Nanobody against a sigma-70 region 4 domain protein: design rounds

The target is an RNA polymerase sigma-70 region 4 domain-containing protein from Eubacteriales, possibly one domain of a longer chain. Region 4 of sigma-70 factors is best known for recognising the −35 element of bacterial promoters.

Target sequence: MTKQELKEYYWIRRNITKSEQRLIELETAATKITAQLKNKHDAIMGQGNTSDKVGNTVADMELVRDEMTEQIKRSYAVLAKLEKAIEELPAREGYLIRSRYIELLSWEQIAVDMNYSWKQIHRIHAEALHQLQ

The binder is a nanobody of 117 residues, which started out as follows.

Starting design: QVQLVESGGGLVQAGDSLRLSCAASGRTSGIYAMGWFRQAPGKERERVASIDWIVEIADYADSVKGRFTISRDNAKRTLYLQMNTLKPEDTAVYYCAALLDDGDFYWGQGTQVTVSS

All structures here were modelled, and every shift in binding was computed, not measured.

The starting design sat on a mostly helical surface of the target that is rich in positive charge (K3, K7, R100, K119, R123) but also offers greasy and aromatic patches (Y10, W11, Y101, W118, A126, L129). Its CDR2 did much of the work. D52 formed a salt bridge with the target's R100 and a hydrogen bond to W107, and E56 formed a salt bridge with K7. Between and beside them, I54, V55 and I57 lay against K3, L129, Y10, Y101 and W11. In CDR1, Y32 met K3, A126 and L129. In CDR3, L99 touched H122 and F105 covered W118 and K119. F37 and R47, from the framework, also leaned on W118. Each round below was compared with the reference, meaning the best design up to that point.

Round 1 was Y32P, in CDR1. The tyrosine had rested against the target's K3, A126 and L129. The proline scored above the starting design and became the reference. It kept only a faint touch on A126, so the contacts do not explain the gain; the tyrosine's contacts were perhaps worth little.

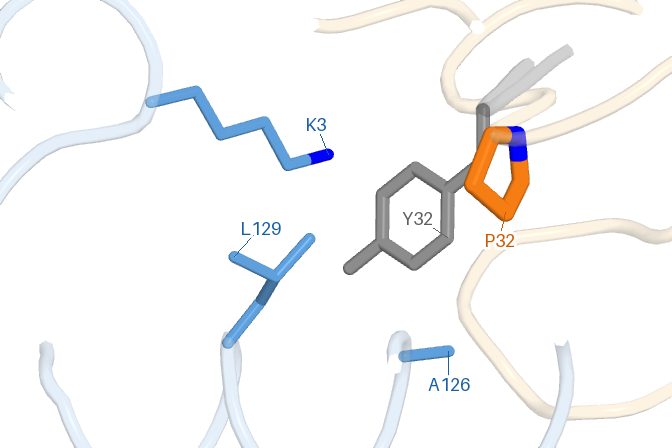
Y32P in close-up, with the old side chain in gray, the new one in orange and the target's K3, A126 and L129 in blue. In every panel, a dashed line is a polar contact in that particular model; the text goes by what most predictions agree on, which may be fewer bonds.

Round 2 was E56D, in CDR2, where the glutamate held a salt bridge with the target's K7. The change scored below the reference, which stayed as it was. The aspartate still paired with K7, and V55 gained a backbone hydrogen bond to W11, but I54 lost its contact with K7. Aspartate is one carbon shorter, and that may have made the same pairing less favorable.

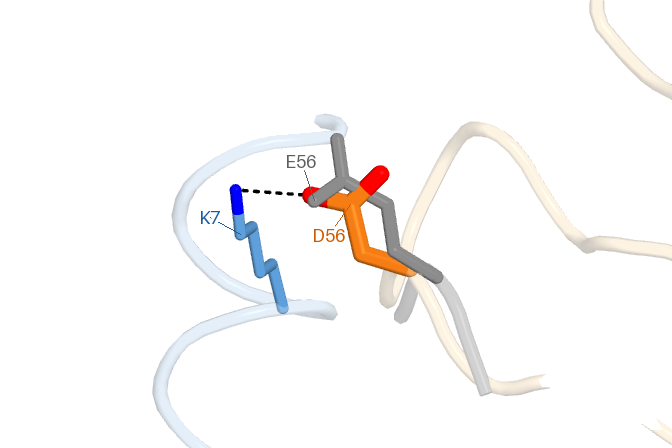
E56D beside the target's K7.

Round 3 joined two changes, I57Q + F105L. I57, at the end of CDR2, had lain against the target's Y10 and W11, while F105 in CDR3 covered W118 and K119. The pair scored far below the reference and was dropped. The model could not place this variant reliably, so there are no new contacts to read. Putting a polar glutamine against two aromatic residues is a plausible cause, but the loss of the F105 ring is another, and the round cannot separate them.

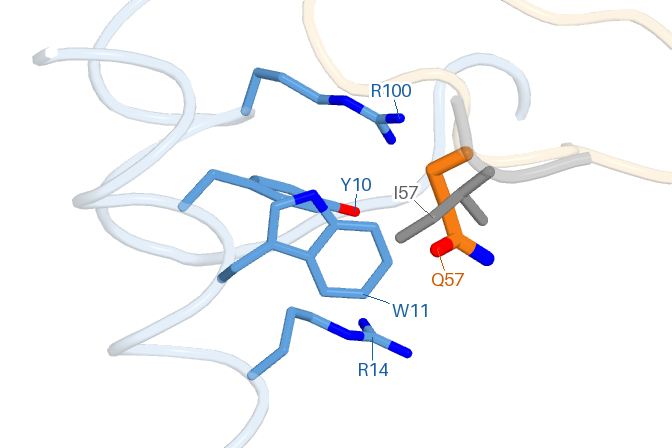
I57Q, with the target's Y10, W11, R14 and R100.

Round 4 was P32L + I57V. The proline barely reached A126, and I57 sat on Y10 and W11. Together the changes scored above the reference, and both were carried forward. L32 now met A126 and L129, a greasy side chain on a largely greasy patch, which probably suited it. V57 kept the contacts of the isoleucine, and V55 gained a contact with Y101 and a backbone hydrogen bond to W11. A33 and S50 lost contacts with W118, so not everything improved, and the credit cannot be divided between the two changes.

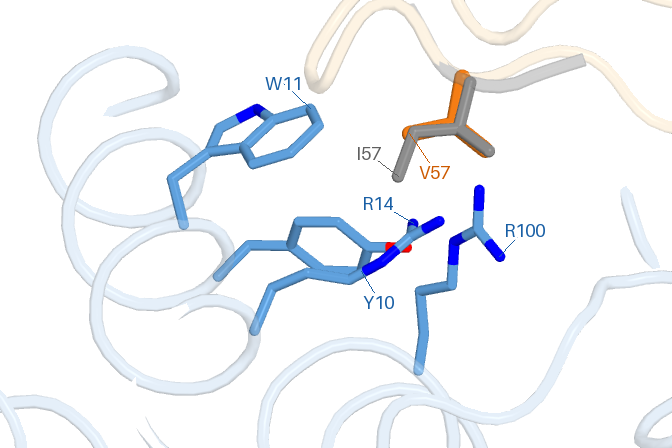
I57V, with the target's Y10, W11, R14 and R100.

Round 5 was L32Y, which put the original tyrosine back beside V57. The leucine had been touching A126 and L129. The result scored below the reference, so L32 stayed. Y32 reached K3 and A126 and made a hydrogen bond to H130, but no longer touched L129. The added polar contact apparently did not make up for replacing the compact greasy side chain.

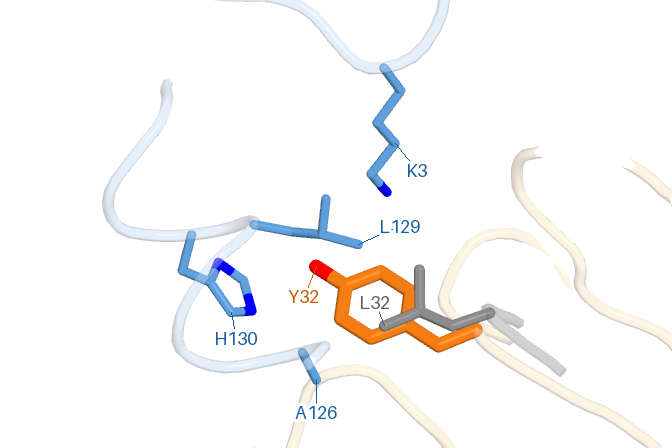
L32Y, with the target's K3, A126, L129 and H130.

Round 6 was D52N, in CDR2. D52 held the salt bridge with the target's R100 and the hydrogen bond to W107. The asparagine scored far below the reference and was not kept. No trustworthy pose came out of the model. Asparagine is close to aspartate in size but carries no charge, so the likely reason is the loss of the charge facing R100.

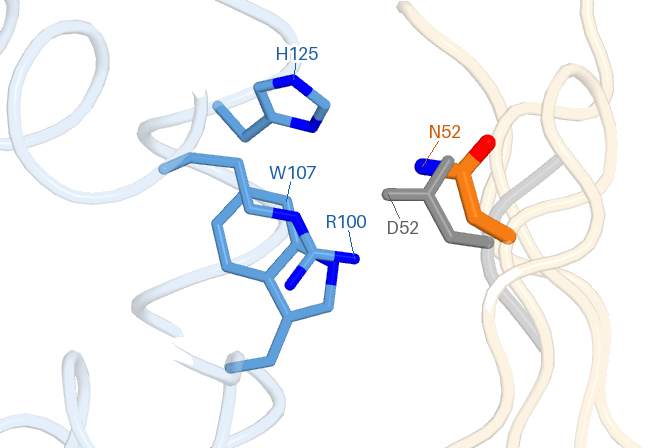
D52N laid onto the earlier design's pose, with the target's R100, W107 and H125.

Round 7 was L99Y, in CDR3, where the leucine touched the target's H122. It scored level with the reference, which was left unchanged. Y99 touched the same histidine and nothing more, so the larger aromatic side chain seems to have brought no net advantage.

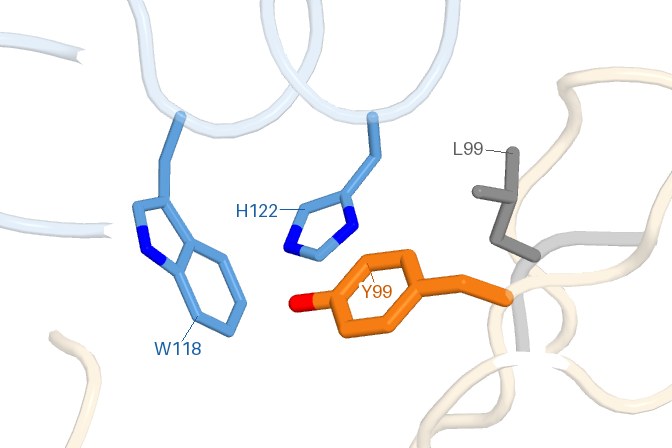
L99Y, with the target's W118 and H122.

Round 8 was L32F, again replacing the leucine that met A126 and L129. It landed far below the reference and was dropped. The contacts do not explain this: F32 kept both of those and added K3, while I54 gained Y101. Since tyrosine had also scored below leucine here, an aromatic ring may simply be too bulky at this position.

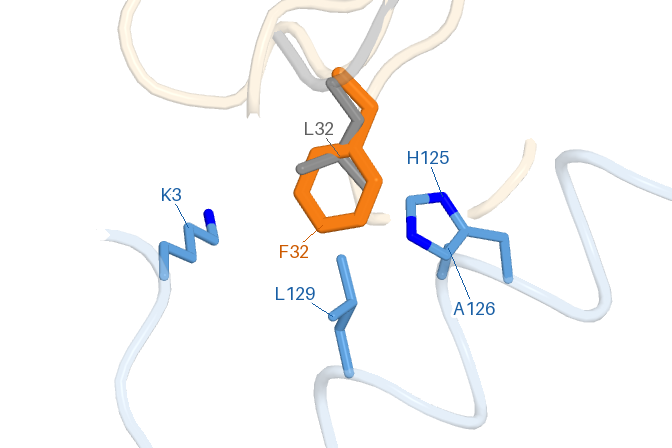
L32F, with the target's K3, H125, A126 and L129.

Round 9 was G103D + F105I, both in CDR3. The backbone of G103 made a hydrogen bond to the target's R123, and F105 touched W118, K119 and R123. The pair scored below the reference, which stood. D103 still touched R123 but without the hydrogen bond, and I105 kept W118 and K119 but lost R123. The weaker hold on R123 may be part of the reason, though neither change can be blamed alone.

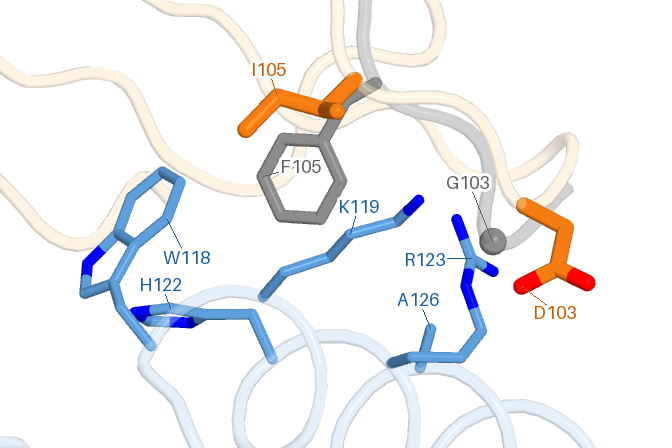
G103D + F105I, with the target's W118, K119, H122, R123 and A126.

Round 10 was L99M, at the position where leucine touched only H122. The methionine scored above the reference and was carried forward. M99 met W118, K119, H122 and R123, while L32 gained H125 and A33 regained W118 and H122. A long, flexible, greasy side chain probably suits this mixed patch better than a short, branched one.

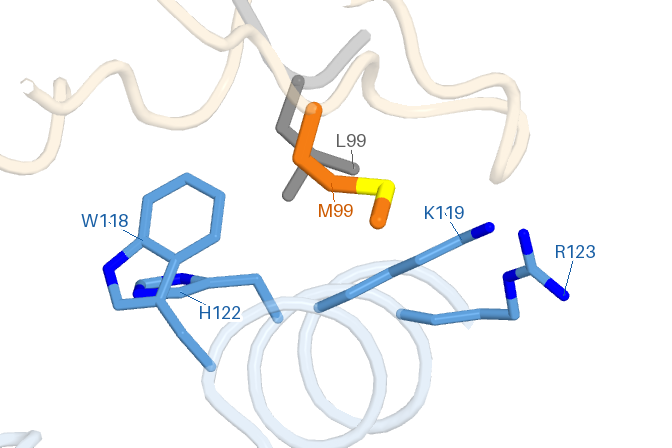
L99M, with the target's W118, K119, H122 and R123.

Round 11 was D52Y + E56K, which removed both acids of CDR2. D52 had its salt bridge with R100 and its contacts with W107, and E56 its salt bridge with K7. The double change scored far below the reference and was rejected. The modelled pose was too uncertain to read. The probable reason is charge: both pairings were gone, and K56 would face the like charge of K7.

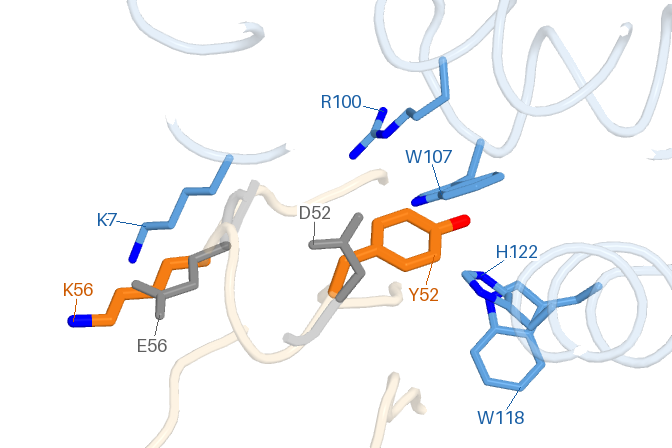
D52Y + E56K laid onto the earlier design's pose, with the target's K7, R100, W107, W118 and H122.

Round 12 was I54V, in CDR2. The isoleucine touched the target's K3, K7, Y101 and L129. There was no real difference from the reference, and I54 was retained. V54 kept K3 and Y101 but lost K7 and L129. Both side chains are greasy and branched, which may be most of what this spot asks for.

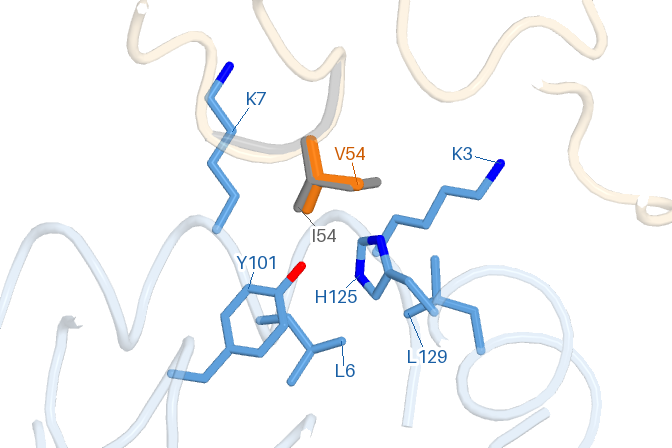
I54V, with the target's K3, L6, K7, Y101, H125 and L129.

Round 13 was D101I, in CDR3, where the aspartate formed a salt bridge with the target's K3. The isoleucine matched the reference without beating it, so D101 remained. I101 lay against L129 and made a backbone hydrogen bond to H130, while V55 lost its backbone hydrogen bond to W11. The new greasy contact may have offset the lost charge pairing.

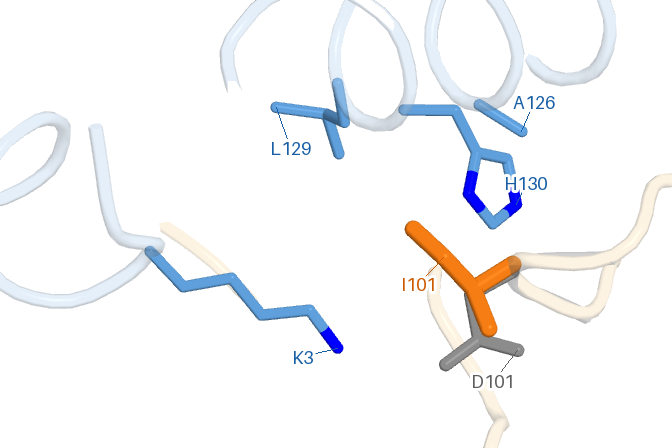
D101I, with the target's K3, A126, L129 and H130.

Round 14 was F105W, at the CDR3 phenylalanine covering W118 and K119. It came out about even with the reference, which did not change. W105 added H122, and its side chain made a hydrogen bond to the backbone of K119. Elsewhere, L32 lost H125 and A33 lost W118 and H122. These gains and losses may have cancelled out.

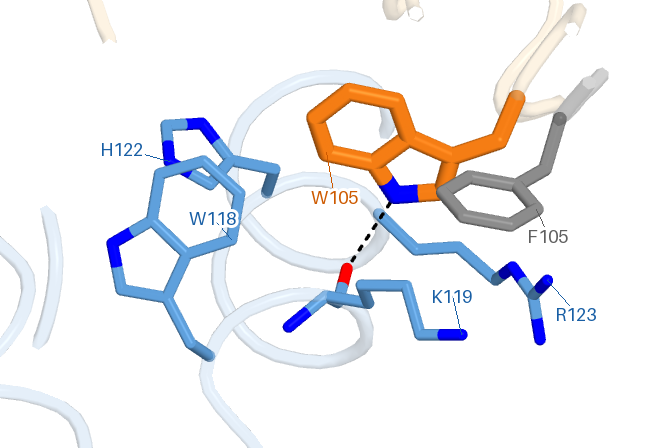
F105W, with the target's W118, K119, H122 and R123.

Round 15 was D52N + D101N. D52 paired with R100 and touched W107, and D101 paired with K3. The combination fell far below the reference and was discarded, again with no pose firm enough to interpret. Two negative charges facing a basic surface were lost, and D52N alone had already done as badly against an earlier reference, so position 52 is the likelier source.

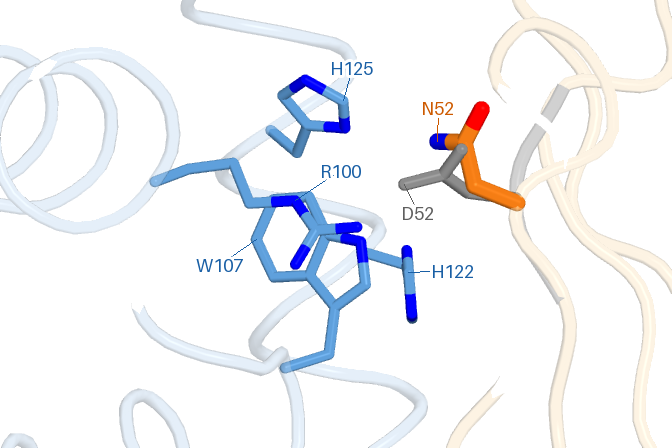
D52N laid onto the earlier design's pose, with the target's R100, W107, H122 and H125.

Round 16 was L100I + D101N, side by side in CDR3. L100 only grazed the target's A126, while D101 held its salt bridge with K3. The pair scored on a par with the reference, which was kept. I100 still grazed A126, and N101 made only slight contact with K3 and A126. As with D101I, giving up the charge at 101 cost little, which suggests that this salt bridge adds little to the predicted binding.

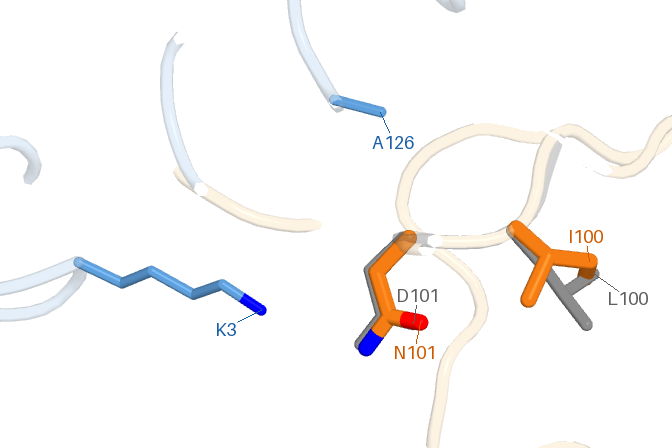
L100I + D101N, with the target's K3 and A126.

Round 17 was F105D, where the phenylalanine touched W118 and K119. The aspartate scored about the same as the reference, and F105 stayed. D105 formed a salt bridge with K119 but left W118, which A33 and R47 also stopped touching. The new charge pairing may have made up for the lost aromatic contact.

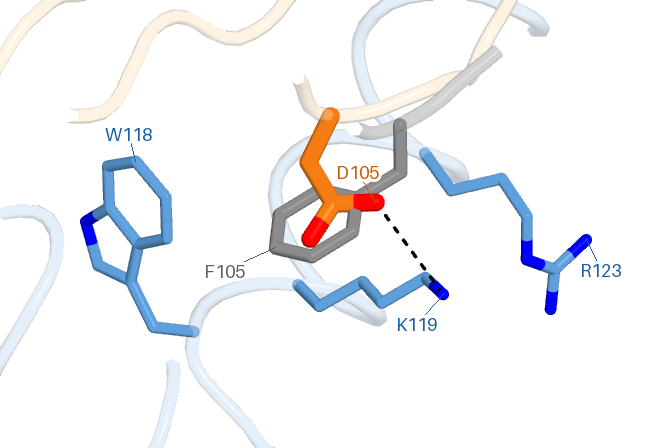
F105D, with the target's W118, K119 and R123.

The best design overall was therefore the one from round 10, which differs from the start by Y32L, I57V and L99M.

Final design: QVQLVESGGGLVQAGDSLRLSCAASGRTSGILAMGWFRQAPGKERERVASIDWIVEVADYADSVKGRFTISRDNAKRTLYLQMNTLKPEDTAVYYCAAMLDDGDFYWGQGTQVTVSS

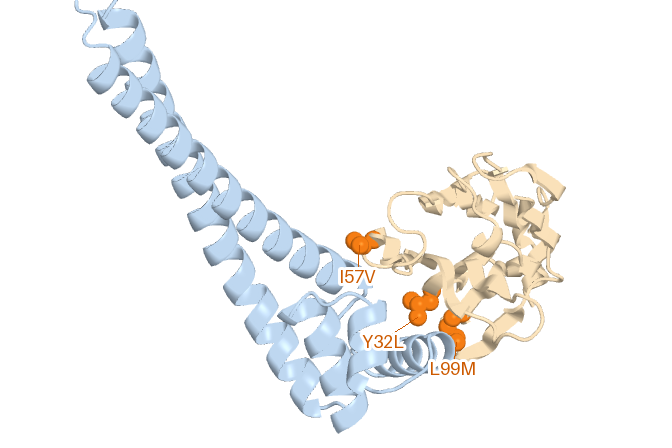
The whole final complex, with the target in pale blue, the binder in pale orange and the side chains that differ from the start as orange spheres.

It scored far above the starting design, and the model was confident of its interface. One blemish remained: the binder's D62 sits near the target's E108, a like charge.

For this target, the predictions favor a CDR2 that brings negative charge to a basic surface. Position 52 wants an aspartate facing R100 and W107; every variant without it fell far behind, including the one that changed nothing else. Position 56 wants a glutamate facing K7: aspartate was weaker in the model, and lysine failed, though only alongside D52Y. Positions 54 and 57 suit branched greasy side chains. Valine and isoleucine were equal at 54, while at 57 both worked but were never compared alone, and the case against glutamine is clouded by F105L.

In CDR1, position 32 favors leucine over tyrosine or phenylalanine, even though the aromatic residues made at least as many contacts. In CDR3, position 99 favors a methionine spread over W118, K119, H122 and R123. Position 105 is tolerant, accepting phenylalanine, tryptophan or aspartate, while leucine and isoleucine lost only in company with other changes. Position 101 does not seem to need its charge. G103 is best left alone until G103D has been seen by itself. Above all, the predictions advise against removing the acid at 52, placing positive charge opposite K7, or putting an aromatic ring at 32.